How does a small protein grip a site made of aromatic rings and glycine-rich loops? The rings offer greasy surface, while the loops offer backbone groups that need hydrogen-bond partners once water is displaced. Nitroreductase/MT1609 posed this problem to a 79-residue minibinder. All structures and binding effects here are computed estimates, not measurements.

Target: MSNFNDQVIADFNANGGQPGGYFEGKPVLLLHAIGAKSGVERTQPLMYLRENDTGPWYVFASYGGAPNNPAWYHNVLAHPDFDISVGDGKTISRLPVRASVVDGEDRDTIYARMASLFPQFADYEKKTTREAIPVIALTPRAA

Starting binder: MTLDEVVQKLTDEELSDIIDWIRDQPGEKISATRGSSLEEKRKAVREFLSQLSPPILDVFKKNFEKVDPASLLNVLLSQ

Predicted starting complex, target first:
């Protein structure tokens, strides 16, 4: 039985950063985060929001609305300097980024924008017992 | 397909892989381990799956026979 994470990554790489299937029509990046305890790079697909070509990529620690933050959230806080891969359907770029937590009103605004584009994110916010689902800004950095 | 039908279709190894994945998640608790009986694994995984949001559970039900189920949960719940 094939690994679904690997299938999405292969699809991402074969289609200029735009995987099909579950992710059809969704903005996806590859997060190349470093395991908080292991120190080993782990690659996984995440949906993102990017509102302009000069701003950060935003990712959302939704965990399907569960009460706890996903493992990748802890990894990017422990090791905030890492790479992402992004594509426009033709070309994939691997970029160094720095993760930071979006706070306060800015967090609320960005989350609401994501939920307006992808309604499942509104459902996650209603379901979760967390005070707020974290929003992480991934900002380009010099390598 | 019911959750009882889903857990009956999962192999002992697939159930074990799901349980290992759940135990690795921050804050998740599950009583079964890879060494538990098949029925203990089924019961524990059924309980976990029952707590998923309906859209995620629907995607899992449609795909768990096509791909590695633990990896499917990992991708779906990372979003």
């Amino acid at each position: 039985m094939s690994n679904f994470n690997d299938q999405v990554i292969a699809d991402f790489n074969a289609n200029g950063g735009q995987p099909g299937g579950y992710f059809e029509g969704k903005p996806v990046l590859l997060l190349h985060a470093i395991g908080a305890k292991s120190g080993v790079e782990r690659t996984q697909p995440l949906m993102y929001l990017r509102e302009n070509d000069t701003g950060p990529w935003y990712v959302f620690a939704s965990y399907g609305g569960a009460p706890n933050n996903p493992a990748w959230y802890h990894n990017v806080l422990a090791h905030p300097d890492f790479d992402i891969s992004v594509g426009d359907g033709k070309t994939i770029s691997r970029l160094p980024v720095r993760a930071s937590v979006v706070d306060g009103e800015d967090r609320d605004t960005i989350y609401a924008r994501m939920a307006s584009l992808f309604p499942q994110f509104a459902d996650y916010e209603k379901k979760t017992t967390r005070e707020a689902i974290p929003v992480i800004a991934l900002t380009p950095r010099a390598a | 397909m019911t959750l009882d039908e889903v857990v009956q279709k999962l192999t002992d190894e697939e159930l074990s892989d799901i349980i290992d994945w759940i135990r690795d998640q921050p804050g998740e608790k599950i009583s079964a381990t890879r060494g538990s009986s098949l029925e203990e694994k089924r019961k524990a995984v059924r309980e976990f799956l029952s707590q998923l949001s309906p859209p995620i559970l629907d995607v899992f039900k449609k795909n768990f026979e096509k791909v590695d189920p633990a990896s499917l949960l990992n991708v779906l719940l990372s979003q």

In the starting model, the binder's fourth and fifth helices lay against target F4, Y22, F23, Y63 and Y124, and its terminal Q79 reached a target strand.

The first mutant, V59F+L77M, had a favorable predicted effect on binding. On helix 4, valine had touched only target Y22, whereas phenylalanine also reached F4. On helix 5, methionine kept leucine's contact with target Y63. Bridging two rings is an attractive explanation, though the swaps were not separated. Both were carried forward.

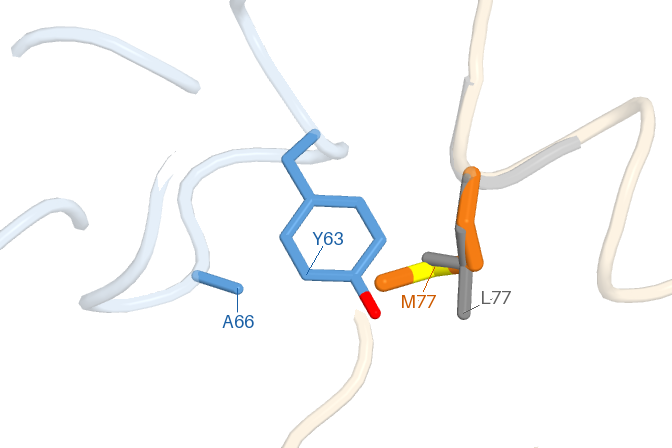
L77M beside target Y63 and A66, with the old side chain gray, the new one orange and target residues blue. Here and below, any dashes link polar atoms that lie close in one sampled model; the text counts only contacts that most of the models share.

L72A+V75T was predicted to bind far less tightly than the best design so far. Both helix 5 positions still touched target F4, and threonine hydrogen-bonded to target N5. Losing hydrocarbon at two neighboring positions may have outweighed that bond. Neither swap was kept.

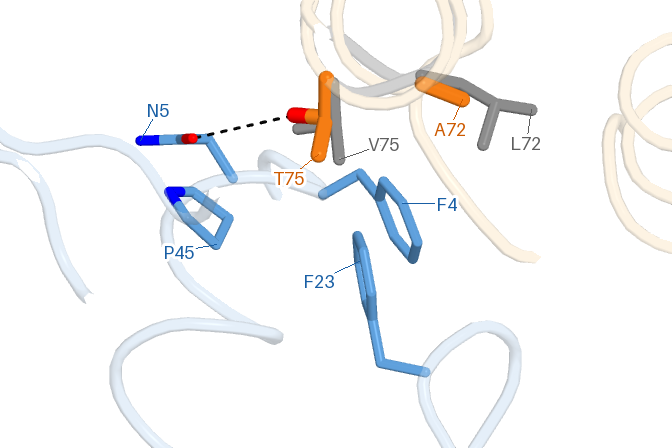
L72A and V75T with target F4, N5, F23 and P45.

Bearing P26M+P55D, the binder was expected to bind more strongly. Loop residue 26 traded target A71 and H74 for Y63, retaining its backbone bond to N68. On helix 4, aspartate settled against target Q120, which proline had only grazed. Either contact, or a less constrained backbone, could have helped. Both swaps were retained.

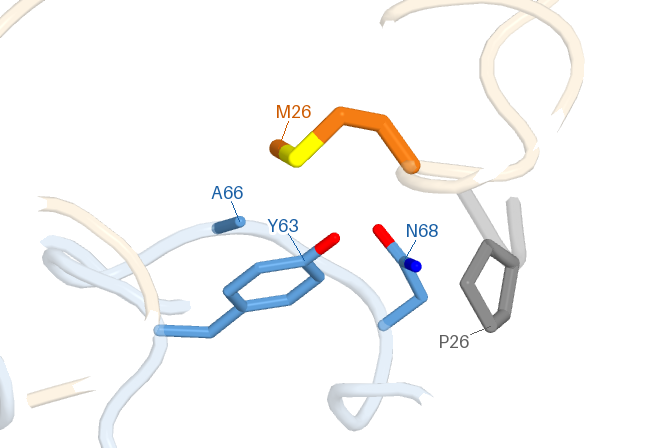
P26M near target Y63, A66 and N68, with the old binder laid onto the new pose.

F59R bound far worse in the prediction. The ring that had spanned target F4 and Y22 was gone, and the mutant could not be placed reliably. A charge presumably suits that aromatic patch poorly, and F59 stayed.

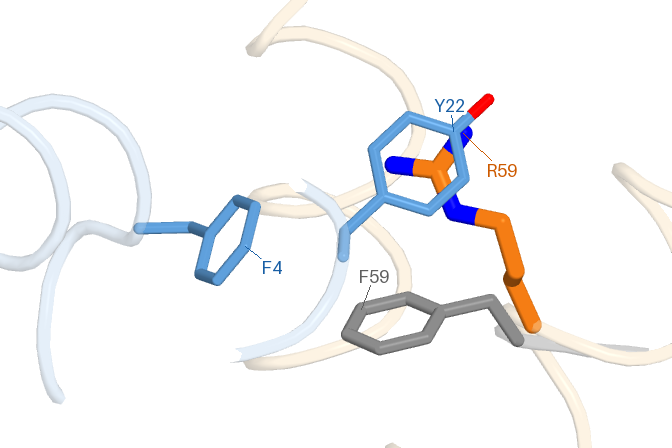
F59R laid onto the earlier design's pose, beside target F4 and Y22.

For V67M, the computed effect was about nil. This loop position already touched target F4, and methionine extended to Q7 as well. The extra reach apparently bought little, and valine remained.

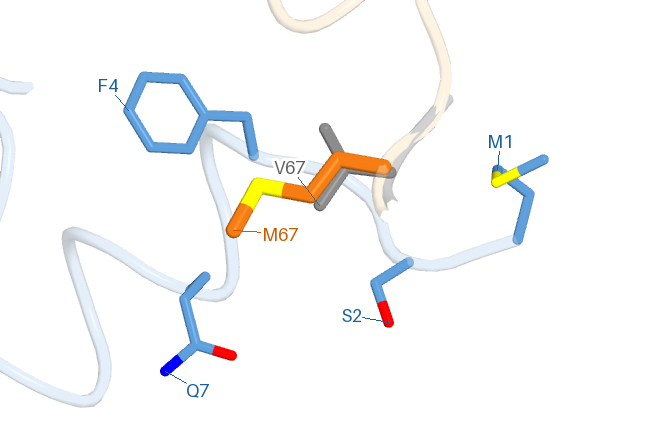
V67M with target M1, S2, F4 and Q7.

M26D+M77S was predicted to bind about as tightly as the best design so far. Aspartate lost methionine's packing against target Y63, while serine held Y63 but released G64. Binder W21 and Q25 now leaned on that tyrosine, perhaps compensating. Both methionines stayed.

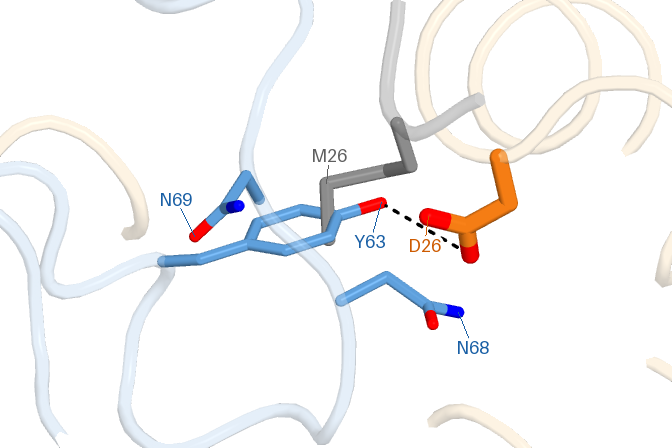
M26D near target Y63, N68 and N69, with the old binder laid onto the new pose.

With Q51I+V75W, modelled binding was much weaker. Residue 51, on helix 3, kept its backbone bond to target K127. Tryptophan added target V8 and Y22 to valine's neighbors, but binder D68 lost its hold on target M1 and S2. The bulky indole may have displaced the target's N-terminus, although Q51I could share the blame.

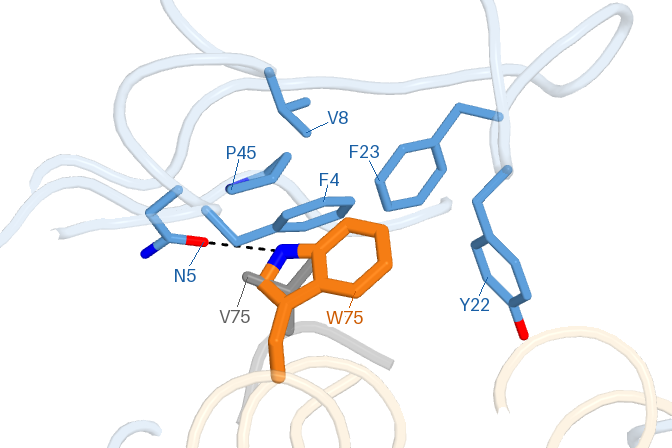
V75W among target F4, N5, V8, Y22 and F23.

Q25E+V75T came out about the same in predicted binding and was not adopted. Residue 25, on helix 2, lost its backbone bonds to target Y63 and N68. Threonine, nearly valine's shape, still met target F4 and F23. The earlier cost of L72A+V75T therefore seemed unlikely to come from threonine alone.

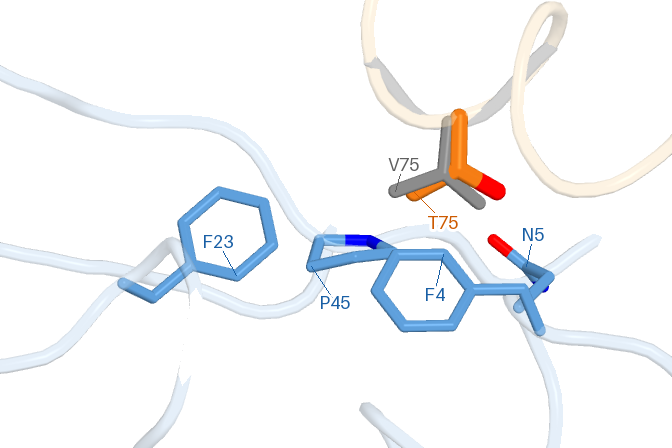
V75T with target F4, N5, F23 and P45.

The computed effect of L52F was strongly unfavorable. This loop leucine had only brushed target K127, whereas phenylalanine pressed against G64 and A66. Binder Q25, Q51 and M77 each lost a backbone hydrogen bond, suggesting that the ring made room by disturbing its neighbors.

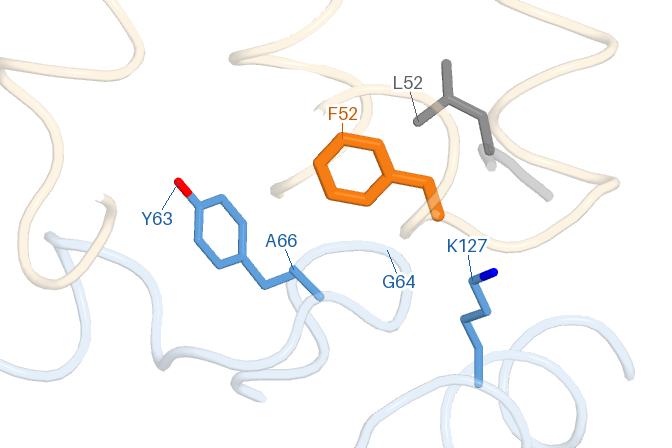
L52F beside target Y63, G64, A66 and K127.

F59E+S78A was predicted to bind less tightly than the best design so far. Alanine preserved the backbone bond from helix 5 to target W72, but glutamate lost target F4 and held only Y22. As with arginine, replacing the ring with a charge was the likelier problem.

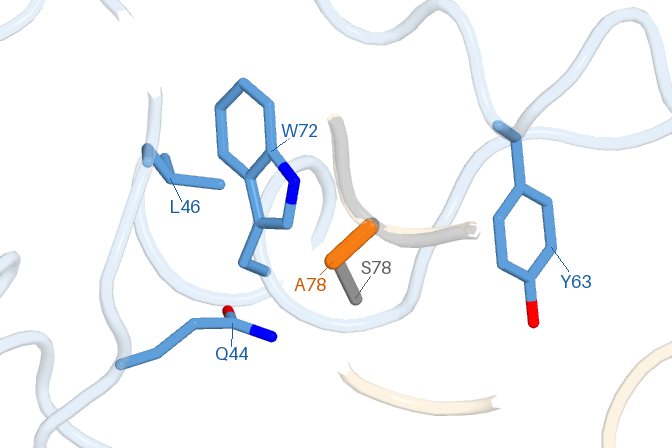
S78A with target Q44, L46, Y63 and W72.

Carrying E28Y, the binder was expected to bind more strongly. The loop glutamate had made no lasting contact, while tyrosine lay against target A66 and P67. Aromatic faces pair well with proline rings, which plausibly explains the gain. This swap joined the best design so far.

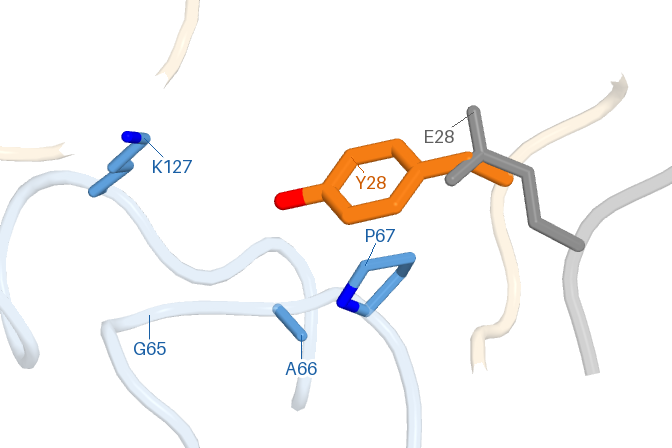
E28Y near target G65, A66, P67 and K127.

Y28V+Q79F bound far worse in the model. Valine kept target P67 but lost A66. The terminal phenylalanine found more hydrophobic neighbors, yet gave up glutamine's hydrogen bonds to the backbone of target P45 and M47. Either loss could have mattered.

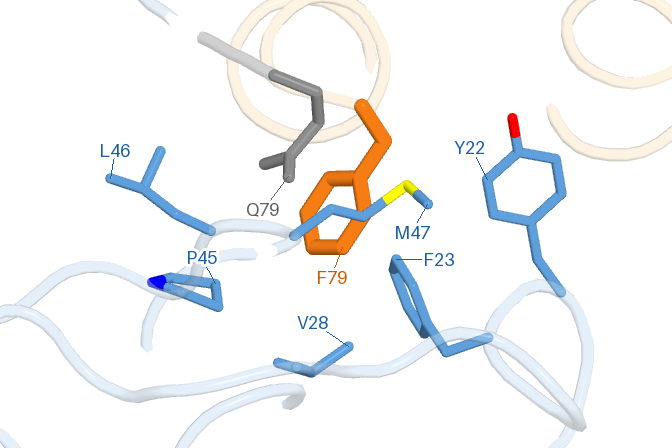
Q79F among target F23, P45, L46 and M47.

For I56M+D68A, the predicted effect was sharply unfavorable. On helix 4, residue 56 left target Y124 for F4 and Y22. Loop residue 68 let go of target M1 and S2, and binder D55 lost a hydrogen bond to target Y22. Two separate footholds seem to have loosened together.

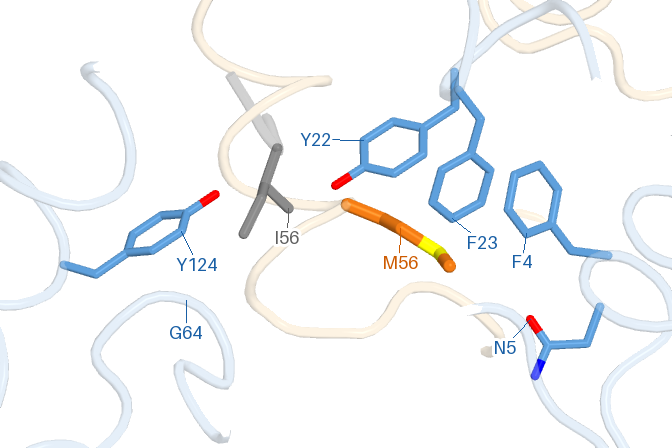
I56M with target F4, Y22 and Y124.

D55V+Q79Y was computed to bind far less tightly than the best design so far. Aspartate had hydrogen-bonded to target Y22 and Y124, which valine's side chain cannot do. The new tyrosine bonded to target Y22 but abandoned the backbone of P45 and M47, apparently a poor exchange overall.

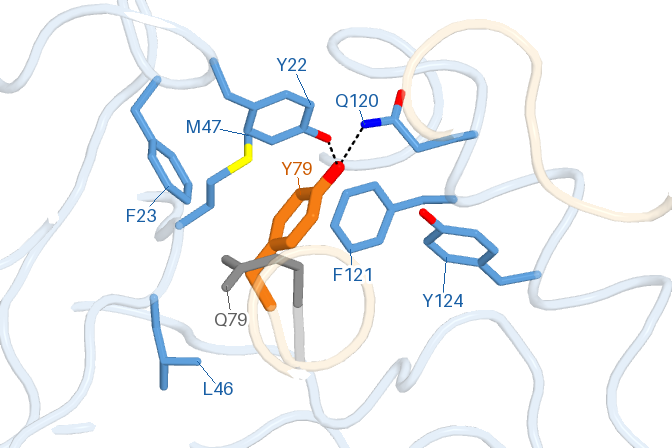
Q79Y near target Y22, F23, L46 and M47.

With L72F, predicted binding was much weaker. Leucine and phenylalanine both rested against target F4, so the contacts do not explain the drop. The larger, stiffer side chain may simply fit badly.

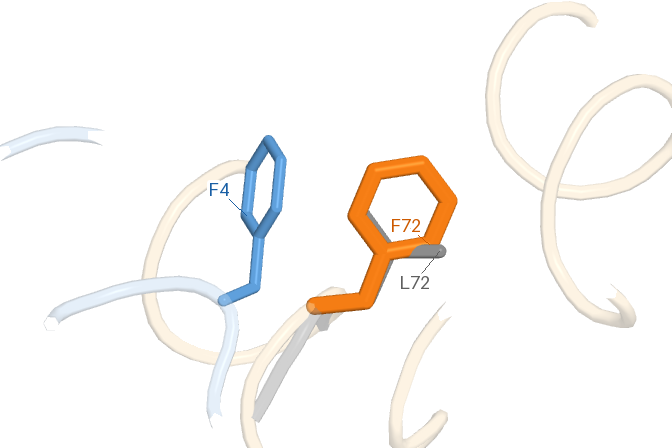
L72F beside target F4.

F59E+S78A, tried again with Y28 present, was modelled to bind far worse. Glutamate once more lost target F4, and this time residue 78 also lost its backbone bond to target W72, possibly adding to the cost.

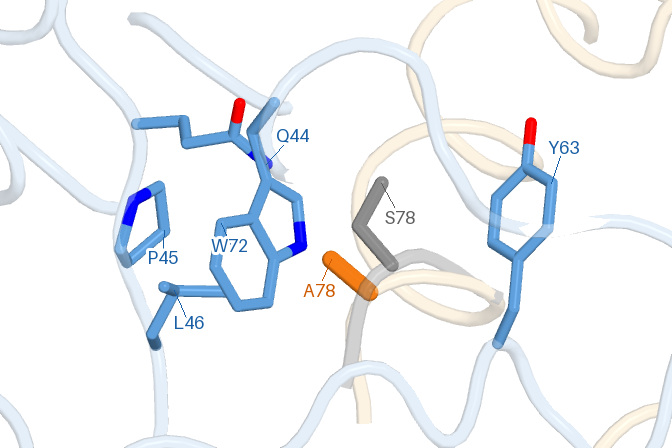
S78A with target Q44, P45, L46, Y63 and W72.

The expected effect of E65Y+Q79W was strongly unfavorable. Residue 65, on helix 4, went from grazing target M1 to having no stable partner. Tryptophan reached target Y22, Q120 and F121 but forfeited glutamine's bonds to the strand. Every aromatic at position 79 shared that loss, making it a likely cause, although none was tested alone.

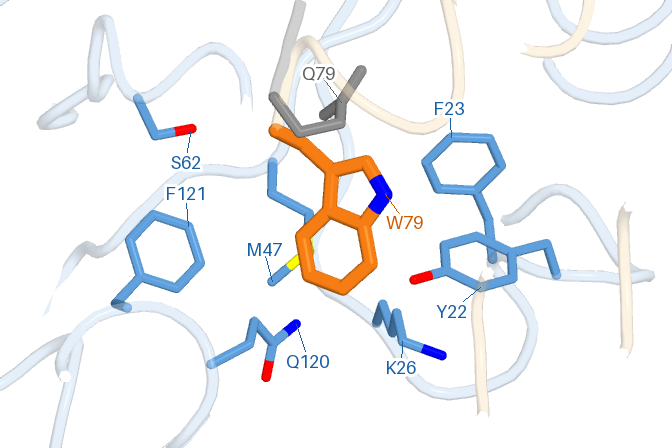
Q79W among target Y22, F23, M47, Q120 and F121.

S71E+L72A was predicted to bind about as tightly as the best design so far and was not kept. On helix 5, glutamate retained serine's bond to the backbone of target F4 and added one to N5, while alanine still touched F4. Either the new bond offset the smaller side chain, or trimming L72 costs little while V75 remains.

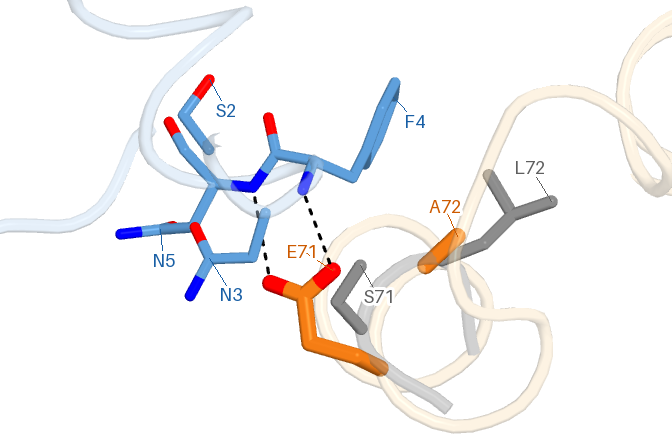
S71E and L72A with target S2, N3, F4 and N5.

Bearing Y28A+D55L, the binder was expected to bind far less strongly. The swaps removed the ring lying on target A66 and P67 and the carboxylate linking target Y22 and Y124. No reliable arrangement of the complex emerged, and the damage cannot be apportioned.

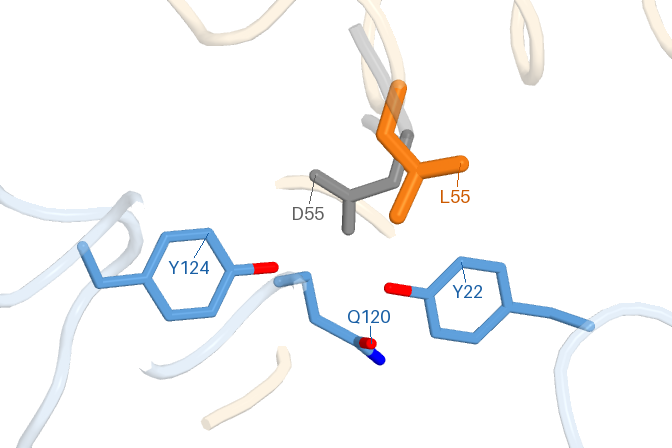
D55L laid onto the earlier design's pose, near target Y22, Q120 and Y124.

The best design overall carried P26M+E28Y+P55D+V59F+L77M. It had a confidently modelled interface and was predicted to bind far better than the start.

Final binder: MTLDEVVQKLTDEELSDIIDWIRDQMGYKISATRGSSLEEKRKAVREFLSQLSPDILDFFKKNFEKVDPASLLNVLMSQ

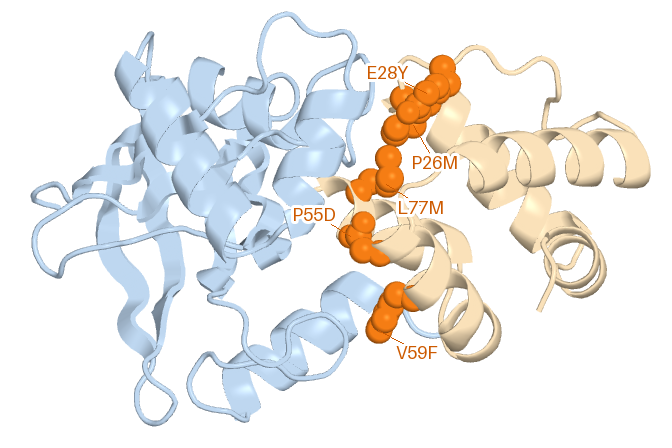
The final complex, with the target pale blue, the binder pale orange and side chains that differ from the start as orange spheres.

Against this target, the predictions favor aromatic rings in two places: binder position 59, spanning target F4 and Y22, and position 28, against target A66 and P67. Around target F4 and F23 they favor modest side chains, such as binder L72 and V75. Binder positions 26, 67 and 77 appear more forgiving.

The favored polar pattern is an aspartate at binder position 55 bridging target Y22 and Y124, and a glutamine at 79 bonding to the backbone of target P45 and M47, supported by binder I56 against target Y124 and binder D68 along the target's N-terminus. That evidence comes from paired swaps, so each residue's share is uncertain. The predictions argue against charge at binder position 59, hydrophobic replacements for D55, and rings at 52, 72, 75 or 79. Extra packing generally did not pay where it came at the expense of existing backbone hydrogen bonds.